# A Minibinder Against PhnG, Worked Round by Round

## The target and its site

The target is PhnG, a subunit of alpha-D-ribose 1-methylphosphonate 5-triphosphate synthase, which helps bacteria use phosphonates as a source of phosphorus. The sequence used here may be one domain of it.

Target sequence: MTDKTERKAWMGLLARAPAGELNSLWSETGLTPDYAHLRPPEVGGVMVRGRAGATGAPFNLGEMTVTRCAVRLADGTVGHGYVQGRGKTHATQAALIDALMQGDQAETLRAAILSPLQEAEEARRTARAARAAATKVDFFTMMRGED

The site is built mostly from strands, with a helix alongside. On the strands, V46, V48, L61, M64, V66 and Y82 offer a largely nonpolar surface, interrupted by glycines such as G44, G45 and G62. The helix adds M11 and A15. Positive charge surrounds this surface: K8 and R16 on the helix, R39, R49 and R68 on strands, R51 in a loop.

The binder is a 64-residue helical minibinder.

Starting design: SIAEYLLEVFKNNSEEELKQLWEEIRDIIHDYLVELGEEKIDAFFDMMAQGKTVQDFLTYVLSQ

Modelled complex:
């Protein structure tokens, strides 16, 4: 029985992971599950616009590109991939991991993939937080709050 | 909520500061879209393609 909050956490982690890092970890598992695509991987991209302050004119803030897919394992379990970038393999691997985390492979994948990804992300986030603190923003604390 | 936190970030920072924080903002938006699901992801991409701001999207989400 998978906690909905935990699943959101691993989906976010897989989505933010560098594609090469995820591919290396996935390859090391040696897993070759039987699956079919419910939603073939599809790249979507857009320029994100924002406003600064109460009266700012709209401006181009940055490009956001994602790839989405959905898979179904042989046992009927459905996994969703929603990853940053244009990596179709990345999205498929994320969807497969999401599906496998819902079954009896969860502890194996937590140790082999999720924990290493979390550690690497925390290291990157620490470097960004040092820079963000210089600009008076701390997203890490706000993201963990239940508000 | 995540939407309320993001709106506050845009309210309290300059254009230059927001651009410096883009990767952090992008990651928070991405996580939020994962939480909101496919219907809201589609709405986000449609609104951004129309030239709307992320604040327009967040306001839309809060109105639901």
């Amino acid at each position: 029985m998978t906690d909905k909050t935990e699943r959101k956490a691993w989906m976010g982690l897989l989505a933010r992971a560098p594609a090469g890092e995820l591919n290396s970890l996935w390859s090391e598992t040696g897993l070759t599950p039987d699956y079919a695509h419910l939603r073939p991987p599809e790249v979507g991209g857009v320029m994100v616009r924002g406003r600064a302050g109460a009266t700012g004119a709209p401006f181009n803030l940055g490009e956001m590109t994602v790839t989405r897919c959905a898979v179904r394992l042989a046992d009927g379990t459905v996994g969703h991939g929603y990853v940053q970038g244009r990596g179709k393999t990345h999205a498929t691997q994320a969807a497969l991991i999401d599906a496998l985390m819902q079954g009896d492979q969860a502890e194996t994948l937590r140790a082999a993939i999720l924990s290493p990804l979390q550690e690497a992300e925390e290291a990157r986030r620490t470097a960004r937080a040092a820079r963000a603190a210089a600009t008076k923003v701390d997203f890490f604390t706000m993201m963990r709050g239940e508000d | 909520s995540i939407a309320e936190y993001l709106l506050e970030v845009f309210k309290n920072n300059s254009e230059e500061e927001l651009k410096q924080l883009w990767e952090e903002i992008r990651d928070i938006i991405h996580d939020y879209l994962v939480e909101l699901g496919e219907e809201k992801i589609d709405a986000f991409f449609d609104m951004m393609a129309q030239g709307k701001t992320v604040q327009d999207f967040l306001t839309y989400v809060l109105s639901q």

Its helix 2 lies across the nonpolar surface, helix 3 covers V46 and V48, and a loop leading into helix 4 meets R49 and R51. Structures and changes in binding alike come from a structure prediction model, not from the laboratory, so whether any of these proteins really binds is unknown.

The starting design is the first template. In each round, edits are made to the template, and they are kept only if the prediction favors them.

## Helix 3 at R39, helix 2 at M64

Round 1. E38 sits at the start of the binder's helix 3, where it forms a salt bridge with the target's R39. The edit is E38Y. Pick the right word for the variant's binding: stronger or weaker?

Result: Neither; the prediction puts the two about equal, and the template stays as it is. Y38 gives up the salt bridge but lies against M11, H80, G81 and Y82, and its side chain hydrogen-bonds to the backbone of H80, G81 and Y82. Probably the new contacts make up for the lost charge pair, along with some thinning nearby, where I41 loses R68.

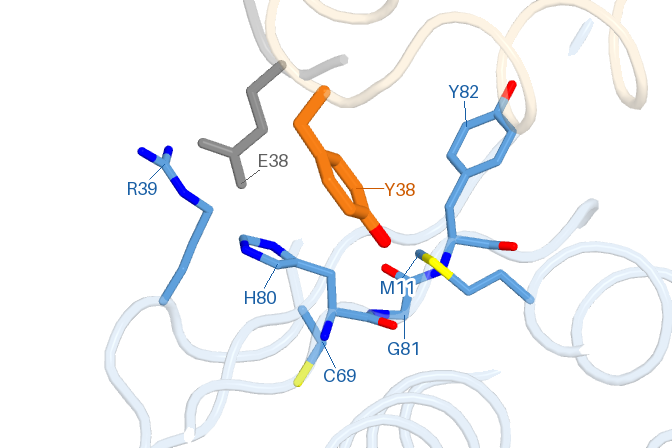
E38Y in close-up, with the old side chain gray, the new one orange, and target residues M11, R39, C69, H80, G81 and Y82 blue. Only one of the repeated predictions is pictured each time, with dashes for its possible hydrogen bonds; the text counts only contacts that most of the models share.

Round 2. L33, on helix 2, makes only slight contact with the target's M64. The edit is L33F. Tell me if it compromises binding.

Result: No, predicted binding is intact, though no better, so the template is unchanged. F33 reaches M64, V66 and Y82, all of which suit a nonpolar ring. Those extra contacts bring no predicted gain, and the contacts alone do not say why.

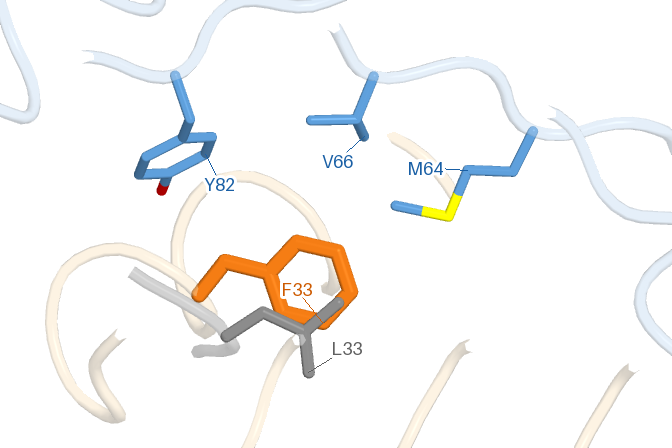
L33F in close-up, with target residues M64, V66 and Y82.

Round 3. Two edits come together. W22, on helix 2, covers V48, L61, G62, E63 and M64; I41, on helix 3, touches R68 and Y82. Suppose W22I and I41V were introduced into the binder. What would happen to its binding?

Result: It would probably weaken, by a plain margin, and the template stays. I22 keeps only L61, while V41 keeps R68 and loses Y82. Both new side chains are smaller, so lost nonpolar coverage is the likely cause, with the larger loss of contact at position 22. The pair cannot show how much each edit contributes.

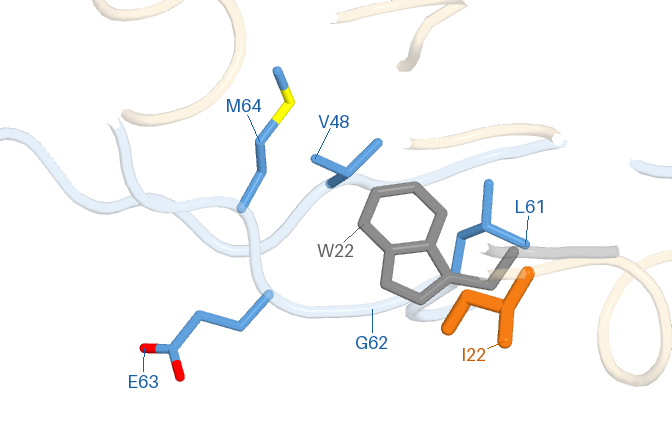
W22I in close-up, with target residues V48, L61, G62, E63 and M64.

## Along helix 2, with a look at M48

Round 4. L21, on helix 2, rests against the target's V137. The edit is L21M. Pick the right word for the variant's binding: stronger or weaker?

Result: Neither; the two are modelled as about equal, and the template is kept. M21 has no lasting contact with the target. The touch on V137 can apparently be lost at little cost, which suggests that it contributes little.

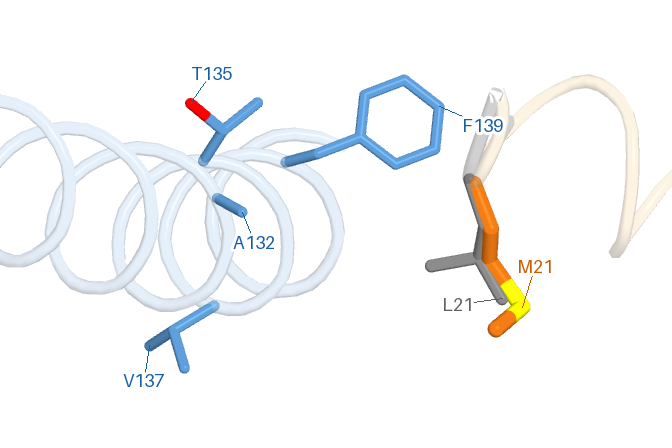
L21M in close-up, with target residues A132, T135, V137 and F139.

Round 5. This round returns to L33, the helix 2 residue that grazes M64. The edit is now L33D. Tell me if it compromises binding.

Result: Yes, predicted binding is badly compromised, and the template stays. The model no longer places the binder dependably, so no contacts can be read for D33. A likely reason is that the edit puts a negative charge beside a nonpolar part of the target, whereas phenylalanine, also nonpolar, was tolerated here.

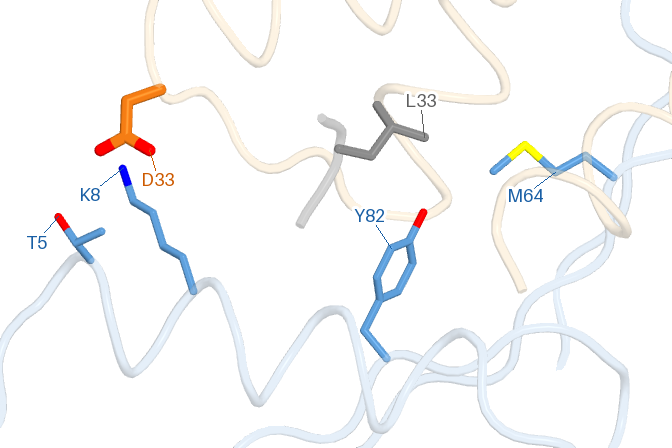
L33D in close-up, laid onto the earlier design's pose, with target residues T5, K8, M64 and Y82.

Round 6. K19, on helix 2, lies against F59, and M48, on helix 3, covers V46 and V48. Suppose K19E and M48Q were introduced together. What would happen to binding?

Result: Probably little change at all, so the template stands. E19 has only faint contact with F59, N60 and L61. Q48 keeps V46, loses V48, and gains a side-chain hydrogen bond to the backbone of R49. That polar contact may offset some lost nonpolar packing, but the edits were not tried separately.

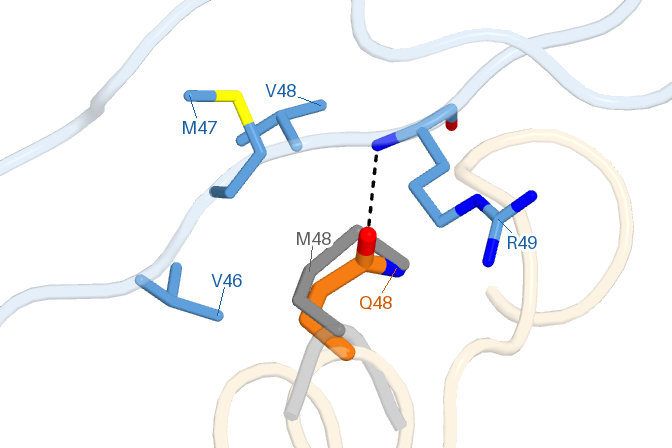
M48Q in close-up, with target residues V46, M47, V48 and R49.

Round 7. Two helix 2 positions change at once. L21 rests on V137, and D31 touches R16 and forms a salt bridge with it. The edits are L21Q and D31N. Pick the right word for the double variant's binding: stronger or weaker?

Result: Stronger, by a plain margin in the prediction, so both edits are carried forward. Yet the contacts thin out: Q21 has no lasting partner, N31 only grazes R16, and F45 loses G45. The contacts do not explain the gain, and neither edit can be given the credit.

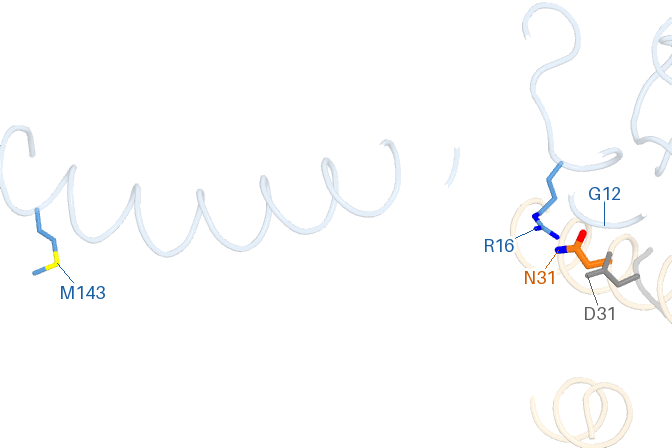
D31N in close-up, with target residues G12, R16 and M143.

Round 8. The template now carries Q21 and N31. In it, W22 covers V48, L61, G62 and E63, while I25, one turn along helix 2, has slight contact with L61. The edits are W22M and I25W. Tell me if together they compromise binding.

Result: Yes, binding is predicted to be far weaker, and the template stays. M22 holds only L61 and G62, W25 has faint contact with L61 and F139, and R26 loses its hydrogen bond to Q84. New contacts elsewhere, such as Q21 on V137, do not compensate. Losing the broad aromatic side chain at 22 probably hurts, as round 3 hinted, but the two edits remain entangled.

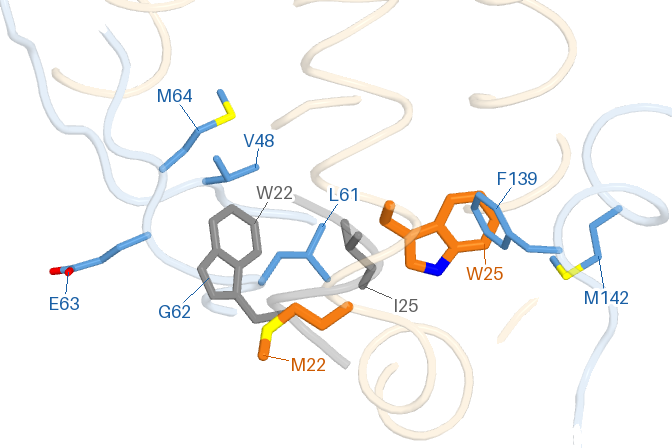
W22M and I25W in close-up, with target residues V48, L61, G62, E63, M64, F139 and M142.

Round 9. H30, on helix 2, packs against M64, V83 and Q84, and its side chain hydrogen-bonds to the backbone of Q84. Suppose H30F were introduced into the binder. What would happen to its binding?

Result: It would likely improve, by a plain margin, and F30 joins the template. The hydrogen bond goes, but F30 covers A15, V66, Y82, V83 and Q84, and F44 picks up V48. A nonpolar aromatic ring probably suits this largely nonpolar surface better than the more polar histidine.

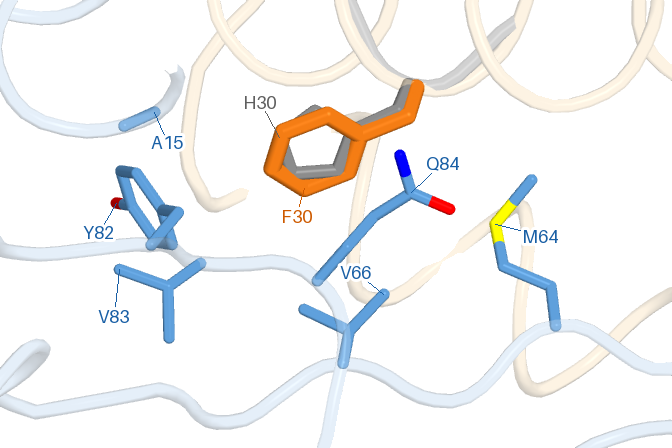
H30F in close-up, with target residues A15, M64, V66, Y82, V83 and Q84.

## The K8 corner and the V46 strand

Round 10. E35, near the end of helix 2, lies against the target's K8. The edit is E35Q. Pick the right word for the variant's binding: stronger or weaker?

Result: Neither; the prediction finds them about equal, and the template is unchanged. Q35 has only a slight touch on K8. Removing a negative charge beside a lysine might be expected to cost something, but this contact seems to carry little weight.

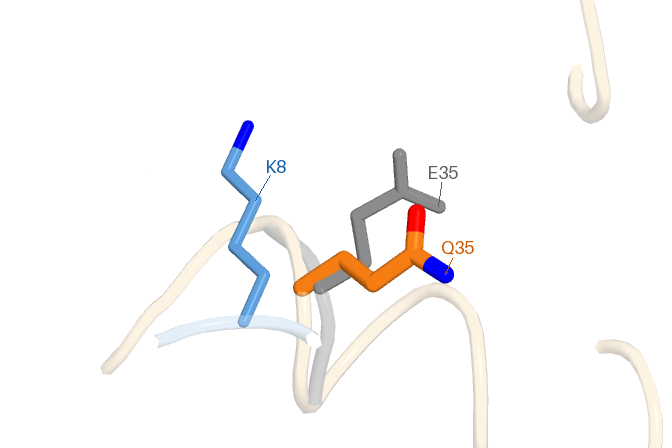
E35Q in close-up, with target residue K8.

Round 11. F45, on helix 3, sits over G44, V46 and V66. The edit is F45W. Tell me if it compromises binding.

Result: Yes, predicted binding is plainly weaker, and the template stays. W45 keeps all three contacts and adds G45, so the contact list does not account for the loss. Perhaps the larger side chain fits less comfortably here, but that is only an inference from size.

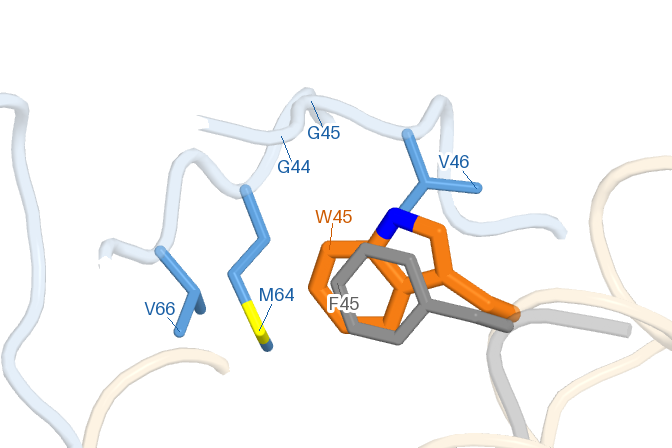
F45W in close-up, with target residues G44, G45, V46, M64 and V66.

Round 12. F45 changes again, this time alongside T53, a loop residue that touches R49, G50, R51 and P58. Suppose F45N and T53Y were introduced together. What would happen to binding?

Result: Probably little change at all, and the template remains. N45 only skims V46 and R68, while Y53 keeps R49, R51 and P58. Elsewhere W22 gains M64 and L33 gains Y82, but E38 loses its salt bridge with R39 and F44 loses V48. Gains and losses may balance, and the pairing hides what either edit does alone.

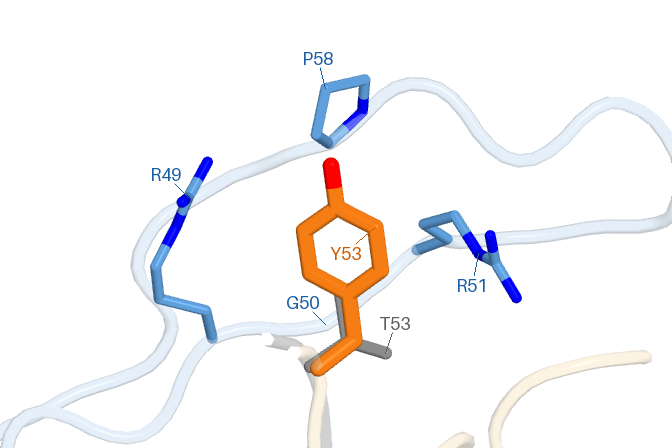
T53Y in close-up, with target residues R49, G50, R51 and P58.

## R16, and the strand from V48 to R51

Round 13. N31, on helix 2, grazes R16. Q55, on helix 4, packs against G50 and R51, and its side chain hydrogen-bonds to the backbone of R51. The edits are N31D and Q55N. Pick the right word for the double variant's binding: stronger or weaker?

Result: Neither; the model rates them about equal, and the template is kept. D31 still has only a slight touch on R16. N55 keeps the hydrogen bond and the contact with R51 but drops G50. Asparagine has the same polar group as glutamine on a shorter side chain, which probably explains why so much survives.

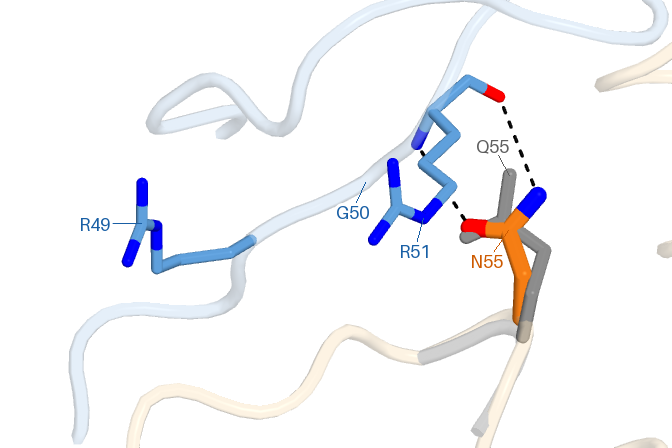
Q55N in close-up, with target residues R49, G50 and R51.

Round 14. S14, in a loop, lightly touches A52. V54, on helix 4, packs on V48 and pairs with R49 backbone to backbone. The edits are S14T and V54I. Tell me if together they compromise binding.

Result: No, binding is predicted to stay intact without improving, so the template holds. T14 and I54 repeat the old contacts, while F44 trades V48 for V46 and M64. Both swaps are conservative, each adding a little bulk while keeping the side chain's character, which fits the small effect.

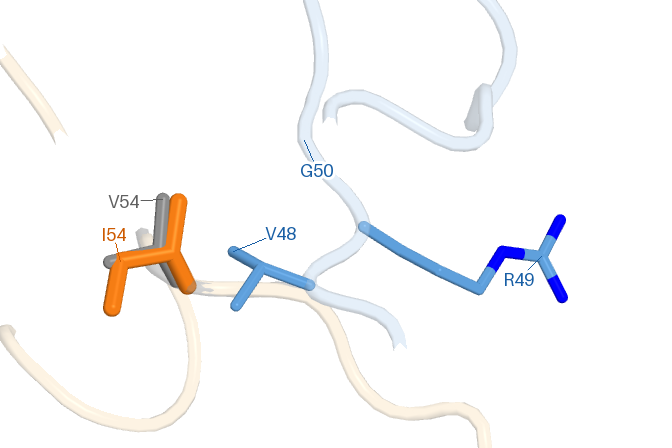
V54I in close-up, with target residues V48, R49 and G50.

Round 15. Q55, with its contacts to G50 and R51 and its hydrogen bond to R51's backbone, is now edited by itself. Suppose Q55N were introduced into the binder. What would happen to its binding?

Result: Probably little change at all, and the template stays. N55 again keeps the hydrogen bond and R51 while losing G50. With no second edit to blur the picture, the contact with G50 looks dispensable.

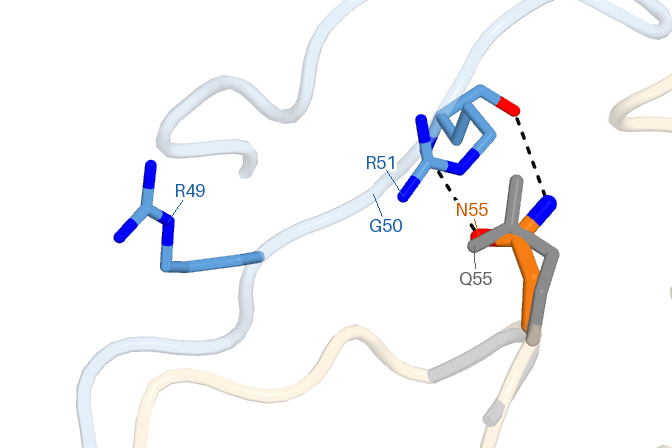
Q55N, as a single edit, in close-up with target residues R49, G50 and R51.

Round 16. N31, which has slight contact with R16, is also edited by itself. The edit is N31D. Pick the right word for the variant's binding: stronger or weaker?

Result: Neither; computed binding is about equal, and the template is unchanged. D31 touches R16 as lightly as N31 does, and the salt bridge seen in the starting design does not return. That may be why restoring the negative charge brings no gain.

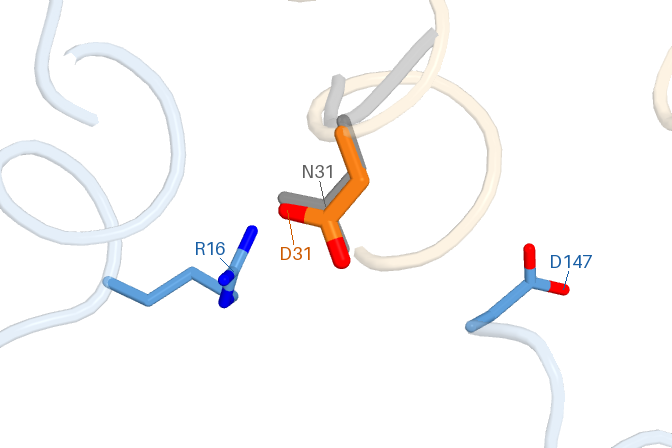
N31D in close-up, with target residues R16 and D147.

## Position 30, between A15 and Y82

Round 17. Q21 has no lasting contact with the target, while F30 covers A15, V66, Y82, V83 and Q84. The edits are Q21L and F30H. Tell me if together they compromise binding.

Result: Yes, binding is predicted to be far weaker, and the template stays. L21 still finds no lasting partner. H30 loses V66 but gains M64 and a side-chain hydrogen bond to the backbone of Q84, and E24 gains a salt bridge with R128. The contacts therefore do not explain so large a drop. Histidine's greater polarity may contribute, in line with round 9, but Q21L cannot be ruled out.

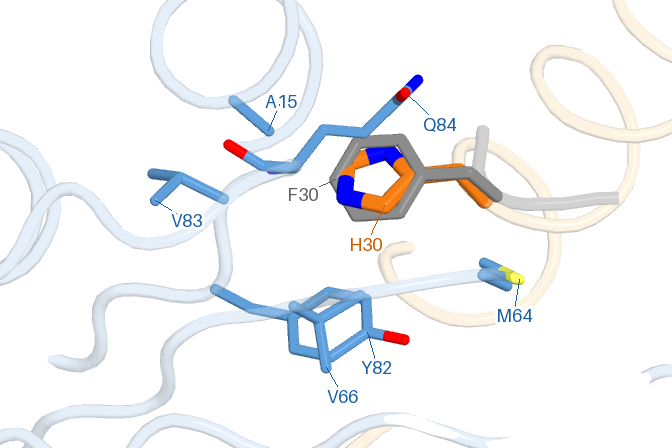
F30H in close-up, with target residues A15, M64, V66, Y82, V83 and Q84.

Round 18. F30, with the same five contacts, is edited alone. Suppose F30L were introduced into the binder. What would happen to its binding?

Result: It would probably weaken greatly, so the template is kept. L30 touches A15, R16, M64 and Q84 but loses V66, Y82 and V83. Nearby, V34 loses Y82 and D27 loses its hydrogen bond to Q84. Leucine is nonpolar too, so what is missing is probably the size and aromatic character of phenylalanine.

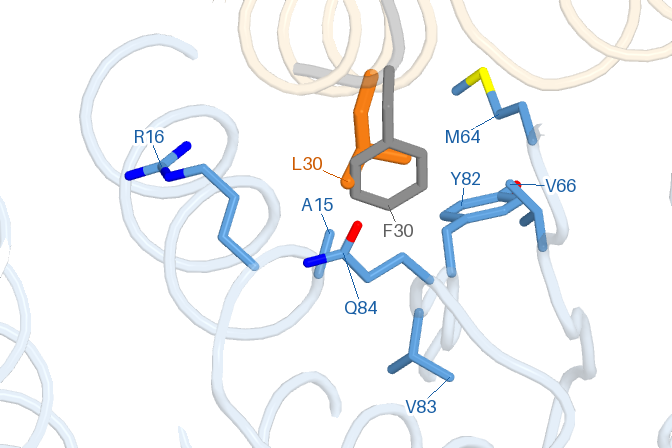
F30L in close-up, with target residues A15, R16, M64, V66, Y82, V83 and Q84.

Round 19. F30 is once more the only position to change. The edit is F30I. Pick the right word for the variant's binding: stronger or weaker?

Result: Weaker, and by a wide margin in the prediction, so the template stands. I30 keeps Q84, gains M64, and loses the other four contacts. V34 again loses Y82, and D27 its hydrogen bond to Q84. As with leucine, a smaller side chain without a ring probably covers too little of this surface.

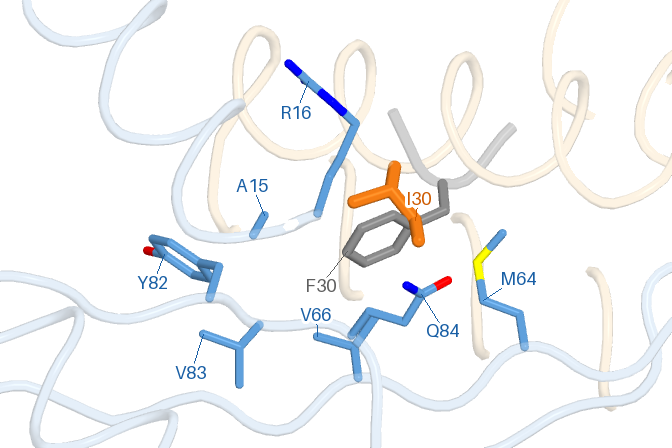
F30I in close-up, with target residues A15, R16, M64, V66, Y82, V83 and Q84.

## The design that remains

The best design is the template from round 9, which differs from the start by L21Q, D31N and H30F. Its binding is predicted to be far stronger than that of the starting design.

Final design: SIAEYLLEVFKNNSEEELKQQWEEIRDIIFNYLVELGEEKIDAFFDMMAQGKTVQDFLTYVLSQ

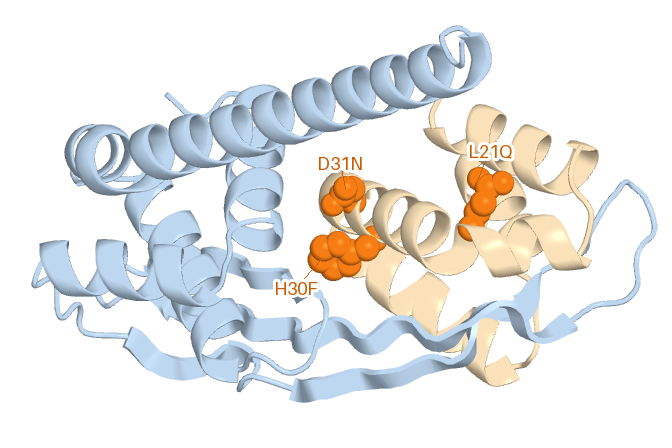
The whole final complex, with the target pale blue, the binder pale orange, and the side chains that differ from the start shown as orange spheres.

## What this target wants from a binder

The clearest lesson is at binder position 30, facing A15, V66 and Y82. The predictions favor phenylalanine there: it beats histidine in a single edit, and leucine and isoleucine both fall far behind it. A large, nonpolar, aromatic side chain seems to be needed, and nonpolar character alone is not enough.

At position 22, over V48, L61 and G62, the predictions favor keeping tryptophan. Both smaller replacements came with a second edit, so this advice is likely rather than proven. Position 33, near M64, accepts leucine or phenylalanine, but aspartate there is best avoided.

Position 45, by V46 and V66, does worse with tryptophan. Asparagine passed only alongside T53Y, so how much phenylalanine matters there is open. At position 55, either glutamine or asparagine can hold the backbone of R51.

Charge around the rim seems less decisive. E38 can give way to tyrosine and E35 to glutamine with little predicted change, and position 31 takes asparagine or aspartate equally well in the later template. Why L21Q and D31N helped as a pair is unresolved. F10, L18, I29, V34 and D42 also meet the target, but they were never varied, so their importance is untested.